The target is the S1 RNA-binding domain-containing protein from Nannocystis.

Target sequence: MSEDTSLSVARADLIGERVLARVTRVEHYGLYLRHEDIAILVLIPDVSLEPIDLRARYRVGDEVEVRIVRYVAEHGLFKGSLVA

Starting antibody Fv, with each chain numbered sequentially from its own first residue: VH: EVQLQQSGPELVQPGASVKISCKTSGYTFTRYVMHWVKQSHGKSLEWIGGIIVKNDKTSYKQSFKDKATLTVDKSSSTAYMELNSLTSEDSAVYYCATQHYDYWGQGTLVTVSA VL: DILLTQSPAILSVSPGERVSFSCRASQSVGGSLHWFQQRINGSPRLLIEYSFLHGSGIPSRFSGSGSGTDFTLTINSVESEDIADYYCQQRRYKPLTFGSGTKLEIK

Predicted complex (target, then binder):
Amino acid sequence: MSEDTSLSVARADLIGERVLARVTRVEHYGLYLRHEDIAILVLIPDVSLEPIDLRARYRVGDEVEVRIVRYVAEHGLFKGSLVA
Amino acid sequence: EVQLQQSGPELVQPGASVKISCKTSGYTFTRYVMHWVKQSHGKSLEWIGGIIVKNDKTSYKQSFKDKATLTVDKSSSTAYMELNSLTSEDSAVYYCATQHYDYWGQGTLVTVSA
Amino acid sequence: DILLTQSPAILSVSPGERVSFSCRASQSVGGSLHWFQQRINGSPRLLIEYSFLHGSGIPSRFSGSGSGTDFTLTINSVESEDIADYYCQQRRYKPLTFGSGTKLEIK
């Protein structure tokens, strides 16, 4: 049997997909989101191409649709995008 | 694979203009910002400006506002920077870079001869 | 404009040593401080974005920390391929600015 599956099929299926996620933390530089058991970080350029004040616009508990971009293993989270 | 391929080196005379191209592939060009960066020989990096590809909205460092003009051609997924009224101070390598600076062109050397 | 002061200008270390690069901002940039590597004749390569977040394909021996005005890039065990110039960048305020760089040499 192959033992070289560094990503599960389920995680691979999420990359490129749009999911509904909940804001868990708002920082000036980005939004932290959760979808089921995965953590997602959306950096401020991926929230809006125009200037935006994230702390004025978002609150913990808000639901947003996010596209999953890639996994960042060193931090156990995915990068997401609201503009893609 | 994301690629940014810049046009080749330029040797020009003072007072001339040059237009550098940055052809992109491997991502959706129109969804992002393209940045341009100058690096003079042996020196640090200097942000020139950026362009929102979708709507052509530009932002420039003040010192480049009358020097550089950023444009895009959406049909060819190519960004351009034109430098006008060249002087020896403009001799440098110029880079294009994607929105998060995670992909860079190979650089374009501009040499303004005396 | 935000001035980024990198120190020291040159670091000279042996393979396997831990090395730290310092970047100090003239005013707070919050977490919007980013690190690049540039090898000789190469383009800049994103190492760390937003103070801590690894760029794509960046080895775990690189790490970043700090917020506000004082930031650090660390290589926990230097390898010969790490010979390069290292730059910090802030993106909180326009114009975007880069530090003057630190050259890493391997003894």

Every structure and every binding outcome described here was computed, and none was measured.

The first variant carried heavy-chain I52Y, compared, like each one after it, with the best design so far, the baseline. Ile52 sits in CDR-H2, where its greasy side chain packed against Leu49 in a loop of the target. With tyrosine there, predicted affinity was lower, and the starting design remained the baseline. The variant's placement on the target could not be modelled with confidence, so no new contacts can be described. Tyrosine is larger and more polar than isoleucine, and may have suited the spot beside Leu49 less well.

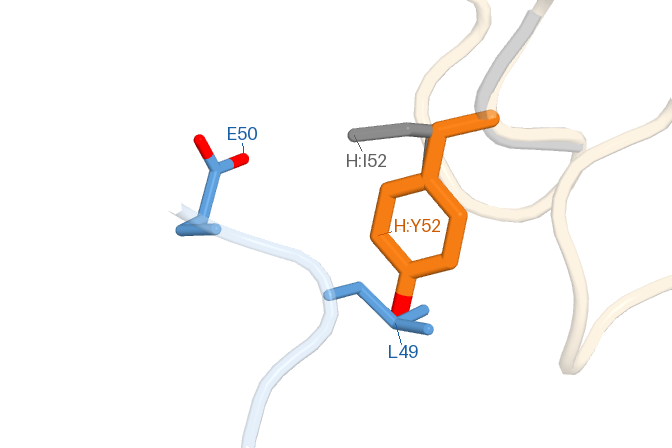
Close-up of heavy-chain I52Y laid onto the baseline's pose, with the old side chain in gray, the new one in orange and the target's Leu49 and Glu50 in blue. Each close-up shows one of several predicted models, with close polar atoms joined by dashes; the text goes by what most predictions agree on, which may be fewer bonds.

The next variant combined heavy-chain R31K + K57S. Arg31, in CDR-H1, packed on the target's Ala84 but also lay near Arg67, a residue of the same charge. Lys57, in CDR-H2, formed a salt bridge with the target's Glu50. The modelled interaction got weaker, and the baseline stayed as it was. No reliable pose came with the prediction. Serine has no charge and cannot replace the salt bridge to Glu50, which may account for some of the loss, but the two substitutions were made together and their effects cannot be separated here.

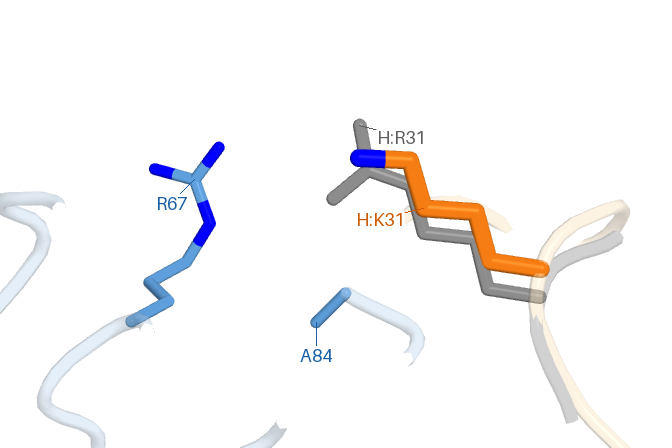
Close-up of heavy-chain R31K, with the target's Arg67 and Ala84.

Light-chain F52A came next. Phe52 belongs to CDR-L2, where its side chain packed on His75 in a target loop and its backbone hydrogen-bonded to the same residue. Predicted affinity was lower for the alanine variant, so Phe52 was kept. The model did not settle on a trustworthy arrangement, leaving the new contacts unknown. Alanine has no aromatic ring, and the loss of that broad, greasy surface beside His75 is the likeliest reason.

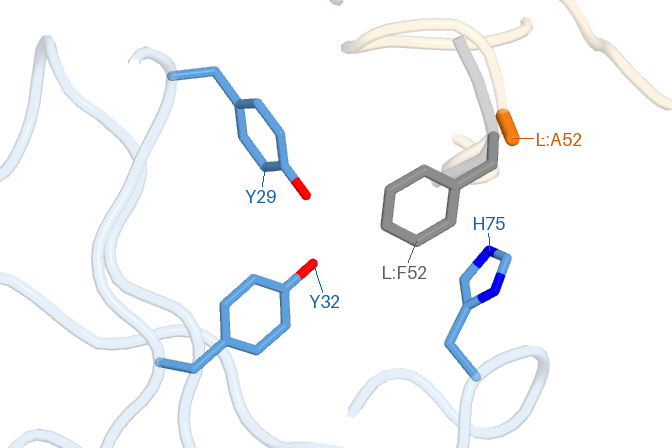
Close-up of light-chain F52A, with the target's Tyr29, Tyr32 and His75.

Light-chain Y50H changed another CDR-L2 residue. Tyr50 packed on two target residues, Tyr29 in a loop and Leu43 in a strand. The substitution made the modelled interaction weaker, and the baseline did not change. How His50 would sit against the target was not clear from the model. Histidine is still aromatic, but it is smaller and more polar than tyrosine, so it probably offered less to this greasy pair.

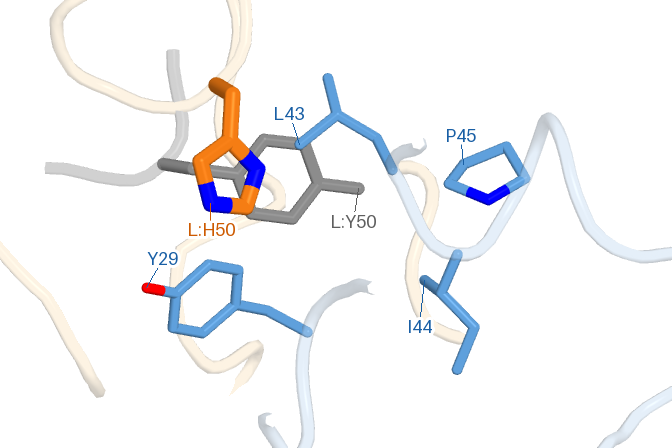
Close-up of light-chain Y50H, with the target's Tyr29, Leu43, Ile44 and Pro45.

In CDR-L3, light-chain R92K exchanged one positively charged residue for another. Arg92 had packed on His28, a loop residue of the target. The variant had lower predicted affinity and was not carried forward. Its pose was too uncertain to show what Lys92 touched. Since the charge was conserved, charge alone does not explain the drop, and the contacts offer no further clue.

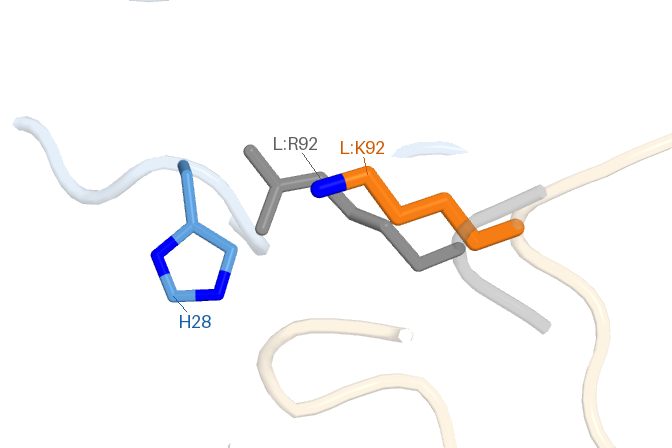
Close-up of light-chain R92K, with the target's His28.

Heavy-chain I52L returned to the CDR-H2 residue that packed on the target's Leu49, this time with a side chain of the same size and greasiness. The modelled interaction was weaker than the baseline's, and isoleucine stayed. Again there was no dependable pose from which to read contacts. Because leucine differs from isoleucine mainly in where it branches, side-chain shape may matter at this position as well as size and polarity.

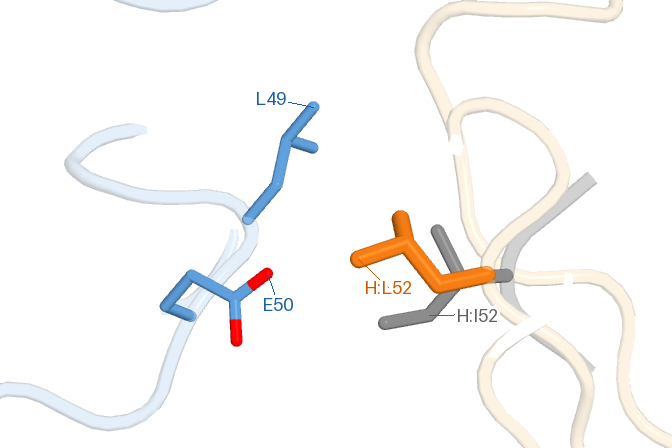
Close-up of heavy-chain I52L, with the target's Leu49 and Glu50.

Light-chain L53V shortened a CDR-L2 side chain. Leu53 had packed on three target residues: Val72 and Lys79, both in strands, and His75 in a loop. Predicted affinity fell, and the baseline kept its leucine. The valine variant had no well-defined modelled position on the target. Valine is greasy too, but smaller, so it may have been unable to cover all three neighbors.

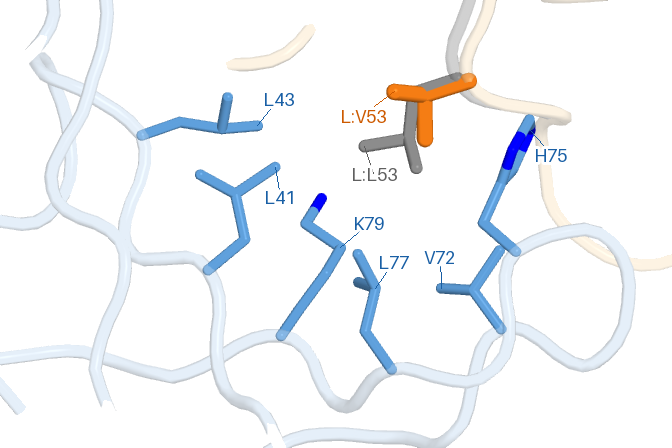
Close-up of light-chain L53V laid onto the baseline's pose, with the target's Leu41, Leu43, Val72, His75, Leu77 and Lys79.

Light-chain R92E reversed the charge at the CDR-L3 position whose arginine packed on the target's His28. Predicted affinity was higher, and this variant became the new baseline. In the model, Glu92 made only slight contact with His28, while light-chain Glu49, a framework residue, now also packed on the target's Leu43. Histidine can carry a positive charge, so an acidic neighbor may suit His28 better than a basic one, although the light contact makes this a tentative reading.

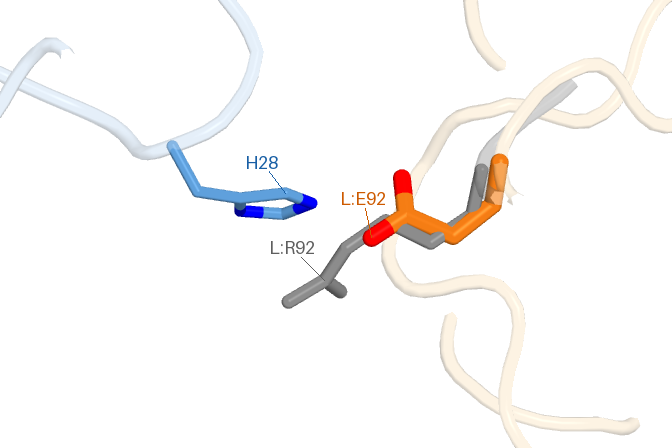
Close-up of light-chain R92E, with the target's His28.

Heavy-chain Q99H + H100N altered two adjacent residues in CDR-H3. Gln99 packed on the target's Pro45 and its side chain hydrogen-bonded to that residue's backbone. His100 packed on Leu43, Pro45 and Asp46, and hydrogen-bonded to Asp46. The modelled interaction got stronger, and the pair was carried forward into the baseline. His99 now packed on Pro45 and took up a hydrogen bond with Asp46, whereas Asn100 only grazed Lys79. On the light chain, Tyr50 gained packing on Ile44, Leu53 on Leu43, and Glu92 a hydrogen bond to His28. A polar residue that can hydrogen-bond to acidic Asp46 appears useful here, but the model does not show which of the two substitutions mattered more.

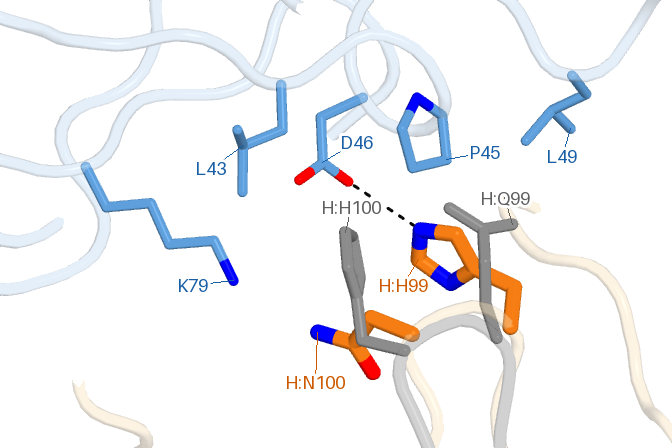
Close-up of heavy-chain Q99H + H100N, with the target's Leu43, Pro45, Asp46, Leu49 and Lys79.

Light-chain L53Y put a large aromatic residue where Leu53, in CDR-L2, now packed on the target's Leu43, Val72 and His75. Predicted affinity was much lower, and leucine stayed in the baseline. No confident arrangement of the tyrosine was obtained. Its bulk and its polar hydroxyl probably fit poorly among these mostly greasy neighbors.

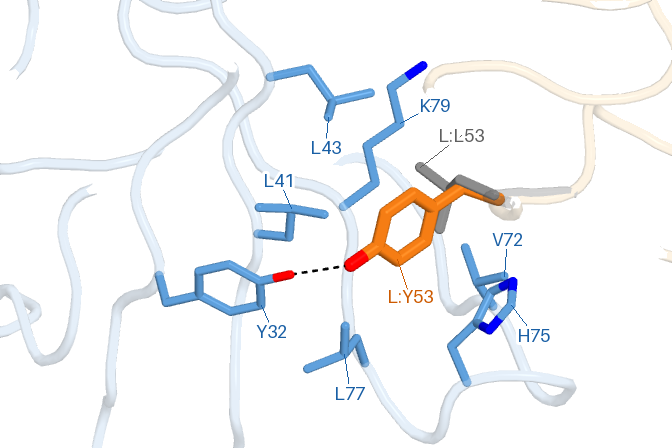
Close-up of light-chain L53Y, with the target's Tyr32, Leu41, Leu43, Val72, His75, Leu77 and Lys79.

Light-chain G31K gave a long, charged side chain to a CDR-L1 position that had none. In the baseline at this stage, Gly31 had no steady contact with the target. The modelled interaction became much stronger, and the variant was adopted as the baseline. Lys31 packed on the target's Tyr29. Lysine adds both length and a positive charge, either of which could favor a place beside an aromatic ring.

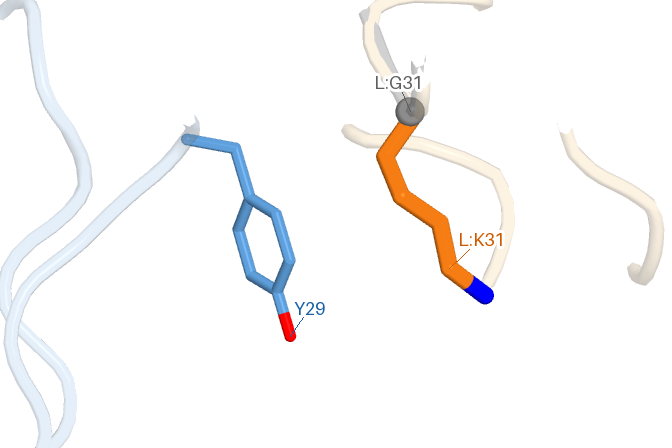
Close-up of light-chain G31K, with the target's Tyr29.

Light-chain K31S tested a short, uncharged side chain at the same CDR-L1 position, where the baseline's Lys31 packed on the target's Tyr29. Predicted affinity was lower, and lysine was retained. Ser31 still packed on Tyr29, but light-chain Glu92 no longer packed on His28. Contact with Tyr29 is therefore not the whole story, and lysine's length or charge probably contributes something that serine lacks.

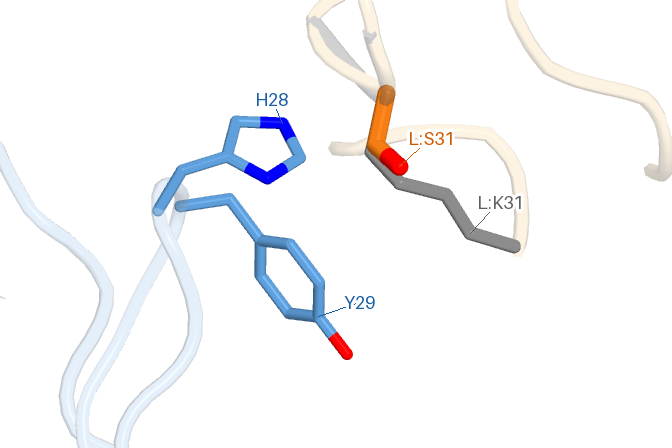
Close-up of light-chain K31S, with the target's His28 and Tyr29.

Light-chain H54P concerned CDR-L2. His54 hydrogen-bonded through its backbone to the target's Arg70, packed on Glu74 and hydrogen-bonded to His75. Predicted affinity was essentially unchanged, and the baseline kept its histidine. Pro54 preserved the backbone hydrogen bond to Arg70 and packed on Val72 and Glu74. The hydrogen bond to His75 was gone, as was the packing of light-chain Leu53 on that residue. The new greasy contact with Val72 may have offset these losses.

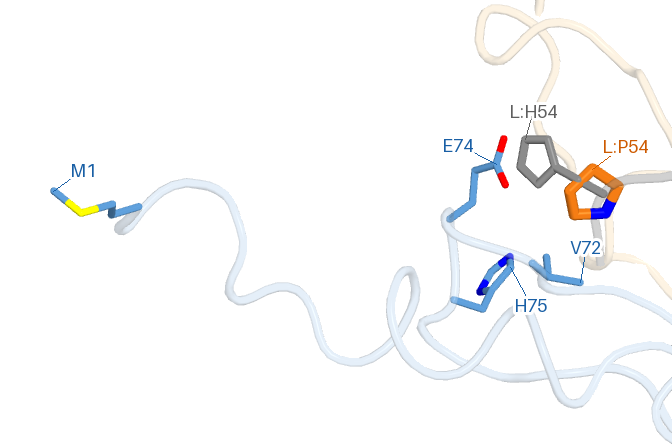
Close-up of light-chain H54P, with the target's Met1, Val72, Glu74 and His75.

Heavy-chain R31S removed the charge from a CDR-H1 residue. In the current baseline, Arg31 packed on the target's Ala84 and lay close to Arg18, another positive charge. The modelled interaction was about as strong as before, and the substitution was not carried forward. Ser31 made only faint contact with Leu49, Val83 and Ala84. Losing the packing while also removing the like-charge pairing could roughly cancel out.

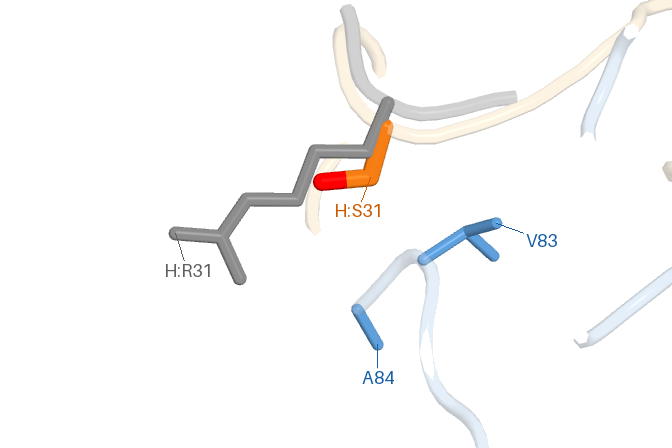
Close-up of heavy-chain R31S, with the target's Val83 and Ala84.

Heavy-chain V33A + light-chain H54P joined a CDR-H1 substitution to the proline in CDR-L2. Val33 had only a marginal contact with the target's Leu49, while His54 had its backbone hydrogen bond to Arg70, its packing on Glu74 and its hydrogen bond to His75. Predicted affinity hardly moved, and the baseline stood. Ala33 touched Leu49 just as lightly, and heavy-chain His99 gained packing there. Pro54 kept the Arg70 bond and packed on Val72 and Glu74, while Leu53 again lost His75. With so little contact at position 33, a small effect from trimming it would be unsurprising.

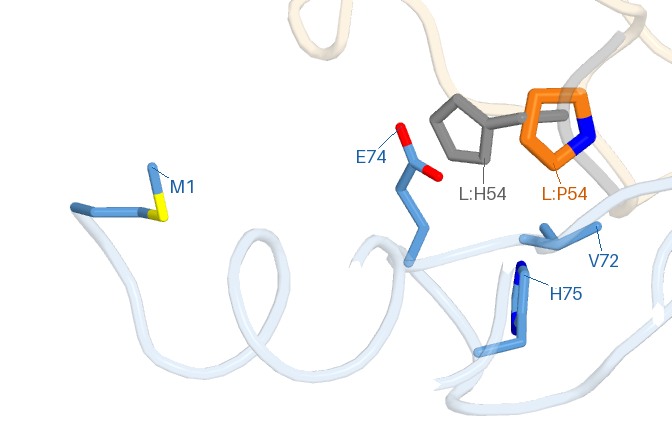
Close-up of light-chain H54P from the paired variant, with the target's Met1, Val72, Glu74 and His75.

Heavy-chain V33A was also modelled alone, replacing the CDR-H1 valine that lightly touched the target's Leu49. There was no clear change in predicted affinity, and valine remained. Ala33 made the same slight contact. Elsewhere on the heavy chain, Arg31 gained a hydrogen bond to the backbone of Ala84 and His99 packed on Leu49, but His99 lost its hydrogen bond to the backbone of Pro45. These gains and losses may have balanced.

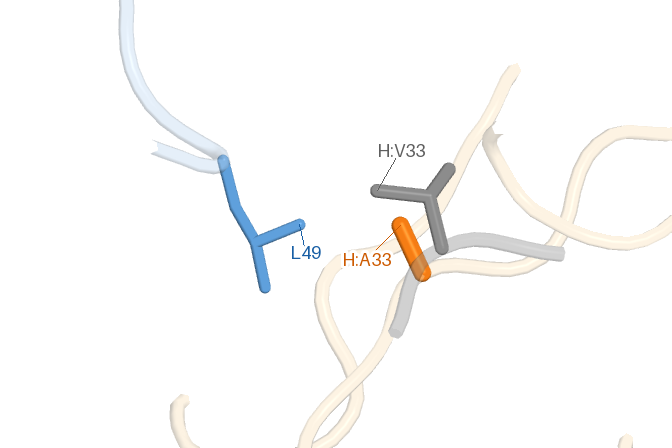
Close-up of heavy-chain V33A, with the target's Leu49.

Heavy-chain R31S + V33A shortened both CDR-H1 residues at once: Arg31, packed on the target's Ala84 near the like-charged Arg18, and Val33, barely in contact with Leu49. The modelled interaction held level with the baseline, which was left unaltered. Ser31 packed on Ala84, joined there by heavy-chain Tyr32, and Ala33 still brushed Leu49. His99 lost its hydrogen bond to the backbone of Pro45. The small side chains seem to be tolerated at this edge, perhaps because Tyr32 made up some of the contact.

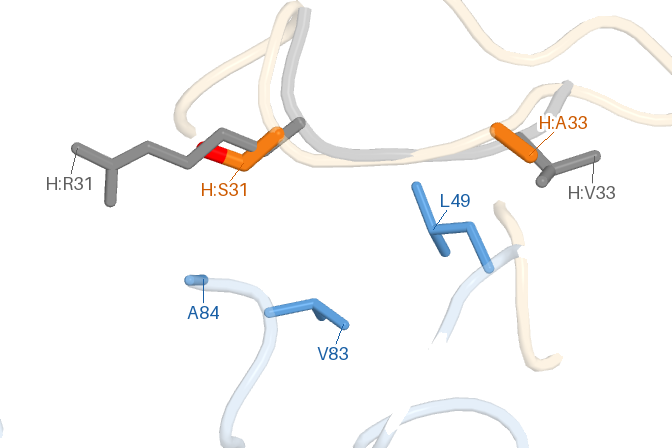
Close-up of heavy-chain R31S + V33A, with the target's Leu49, Val83 and Ala84.

Heavy-chain R31K + light-chain L53M paired two conservative substitutions. Arg31 packed on the target's Ala84 close to Arg18, and Leu53 in CDR-L2 packed on Val72, His75 and Lys79. Predicted affinity was about equal to the baseline's, and neither substitution was carried forward. Lys31 reproduced the arginine's contacts, including the nearby like charge. Met53 packed on Leu41, Val72 and Lys79, and light-chain Phe52 also reached Leu41. In exchange, light-chain Glu49 lost a salt bridge with Arg70 and His54 its hydrogen bond to His75. Methionine is greasy and close to leucine in size, which may be why it was tolerated.

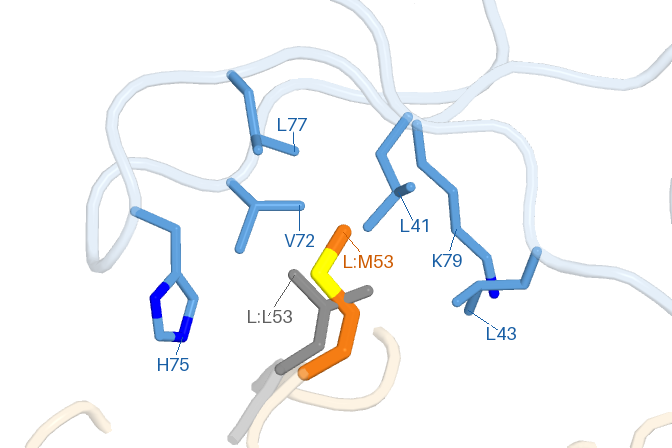
Close-up of light-chain L53M, with the target's Leu41, Leu43, Val72, His75, Leu77 and Lys79.

The best design overall was therefore the baseline set by light-chain G31K, which also carried light-chain R92E and heavy-chain Q99H + H100N. Its predicted affinity was much higher than the starting design's, and its interface was modelled with confidence.

Final design: VH: EVQLQQSGPELVQPGASVKISCKTSGYTFTRYVMHWVKQSHGKSLEWIGGIIVKNDKTSYKQSFKDKATLTVDKSSSTAYMELNSLTSEDSAVYYCATHNYDYWGQGTLVTVSA VL: DILLTQSPAILSVSPGERVSFSCRASQSVGKSLHWFQQRINGSPRLLIEYSFLHGSGIPSRFSGSGSGTDFTLTINSVESEDIADYYCQQREYKPLTFGSGTKLEIK

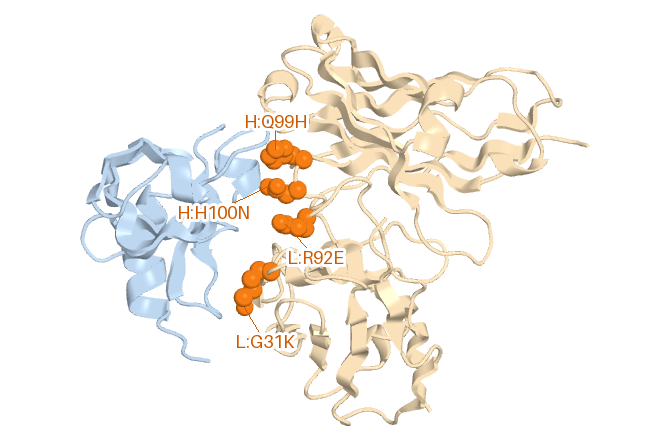
The whole final complex, with the target in pale blue, the binder in pale orange and the side chains that differ from the start as orange spheres.

The predictions favor a binder that meets this target mainly through its light chain, with CDR-H2 and CDR-H3 in support. In CDR-L1, position 31 favored lysine beside the target's Tyr29 over both glycine and serine. In CDR-L2, position 50 favored tyrosine against Tyr29 and Leu43, and position 52 favored phenylalanine against His75. Position 53 called for a greasy side chain of leucine's size: valine was predicted to be worse and tyrosine much worse, while methionine was tolerated, though only seen alongside another substitution. Position 54 accepted histidine or proline, both of which kept the backbone hydrogen bond to Arg70. In CDR-L3, position 92 favored an acid near His28, and exchanging arginine for lysine did not help.

On the heavy chain, isoleucine at position 52 was preferred over tyrosine and leucine against Leu49. Lysine at position 57 is probably worth keeping for its salt bridge to Glu50, although its loss was only modelled together with R31K. Histidine at 99 and asparagine at 100 worked as a pair near Pro45 and Asp46, with their separate contributions unresolved. Positions 31 and 33 were forgiving in the later baseline, so changes there are expected to matter little. The main things to avoid are bulk at light-chain position 53, loss of the aromatic ring at light-chain position 52, and a basic residue facing His28.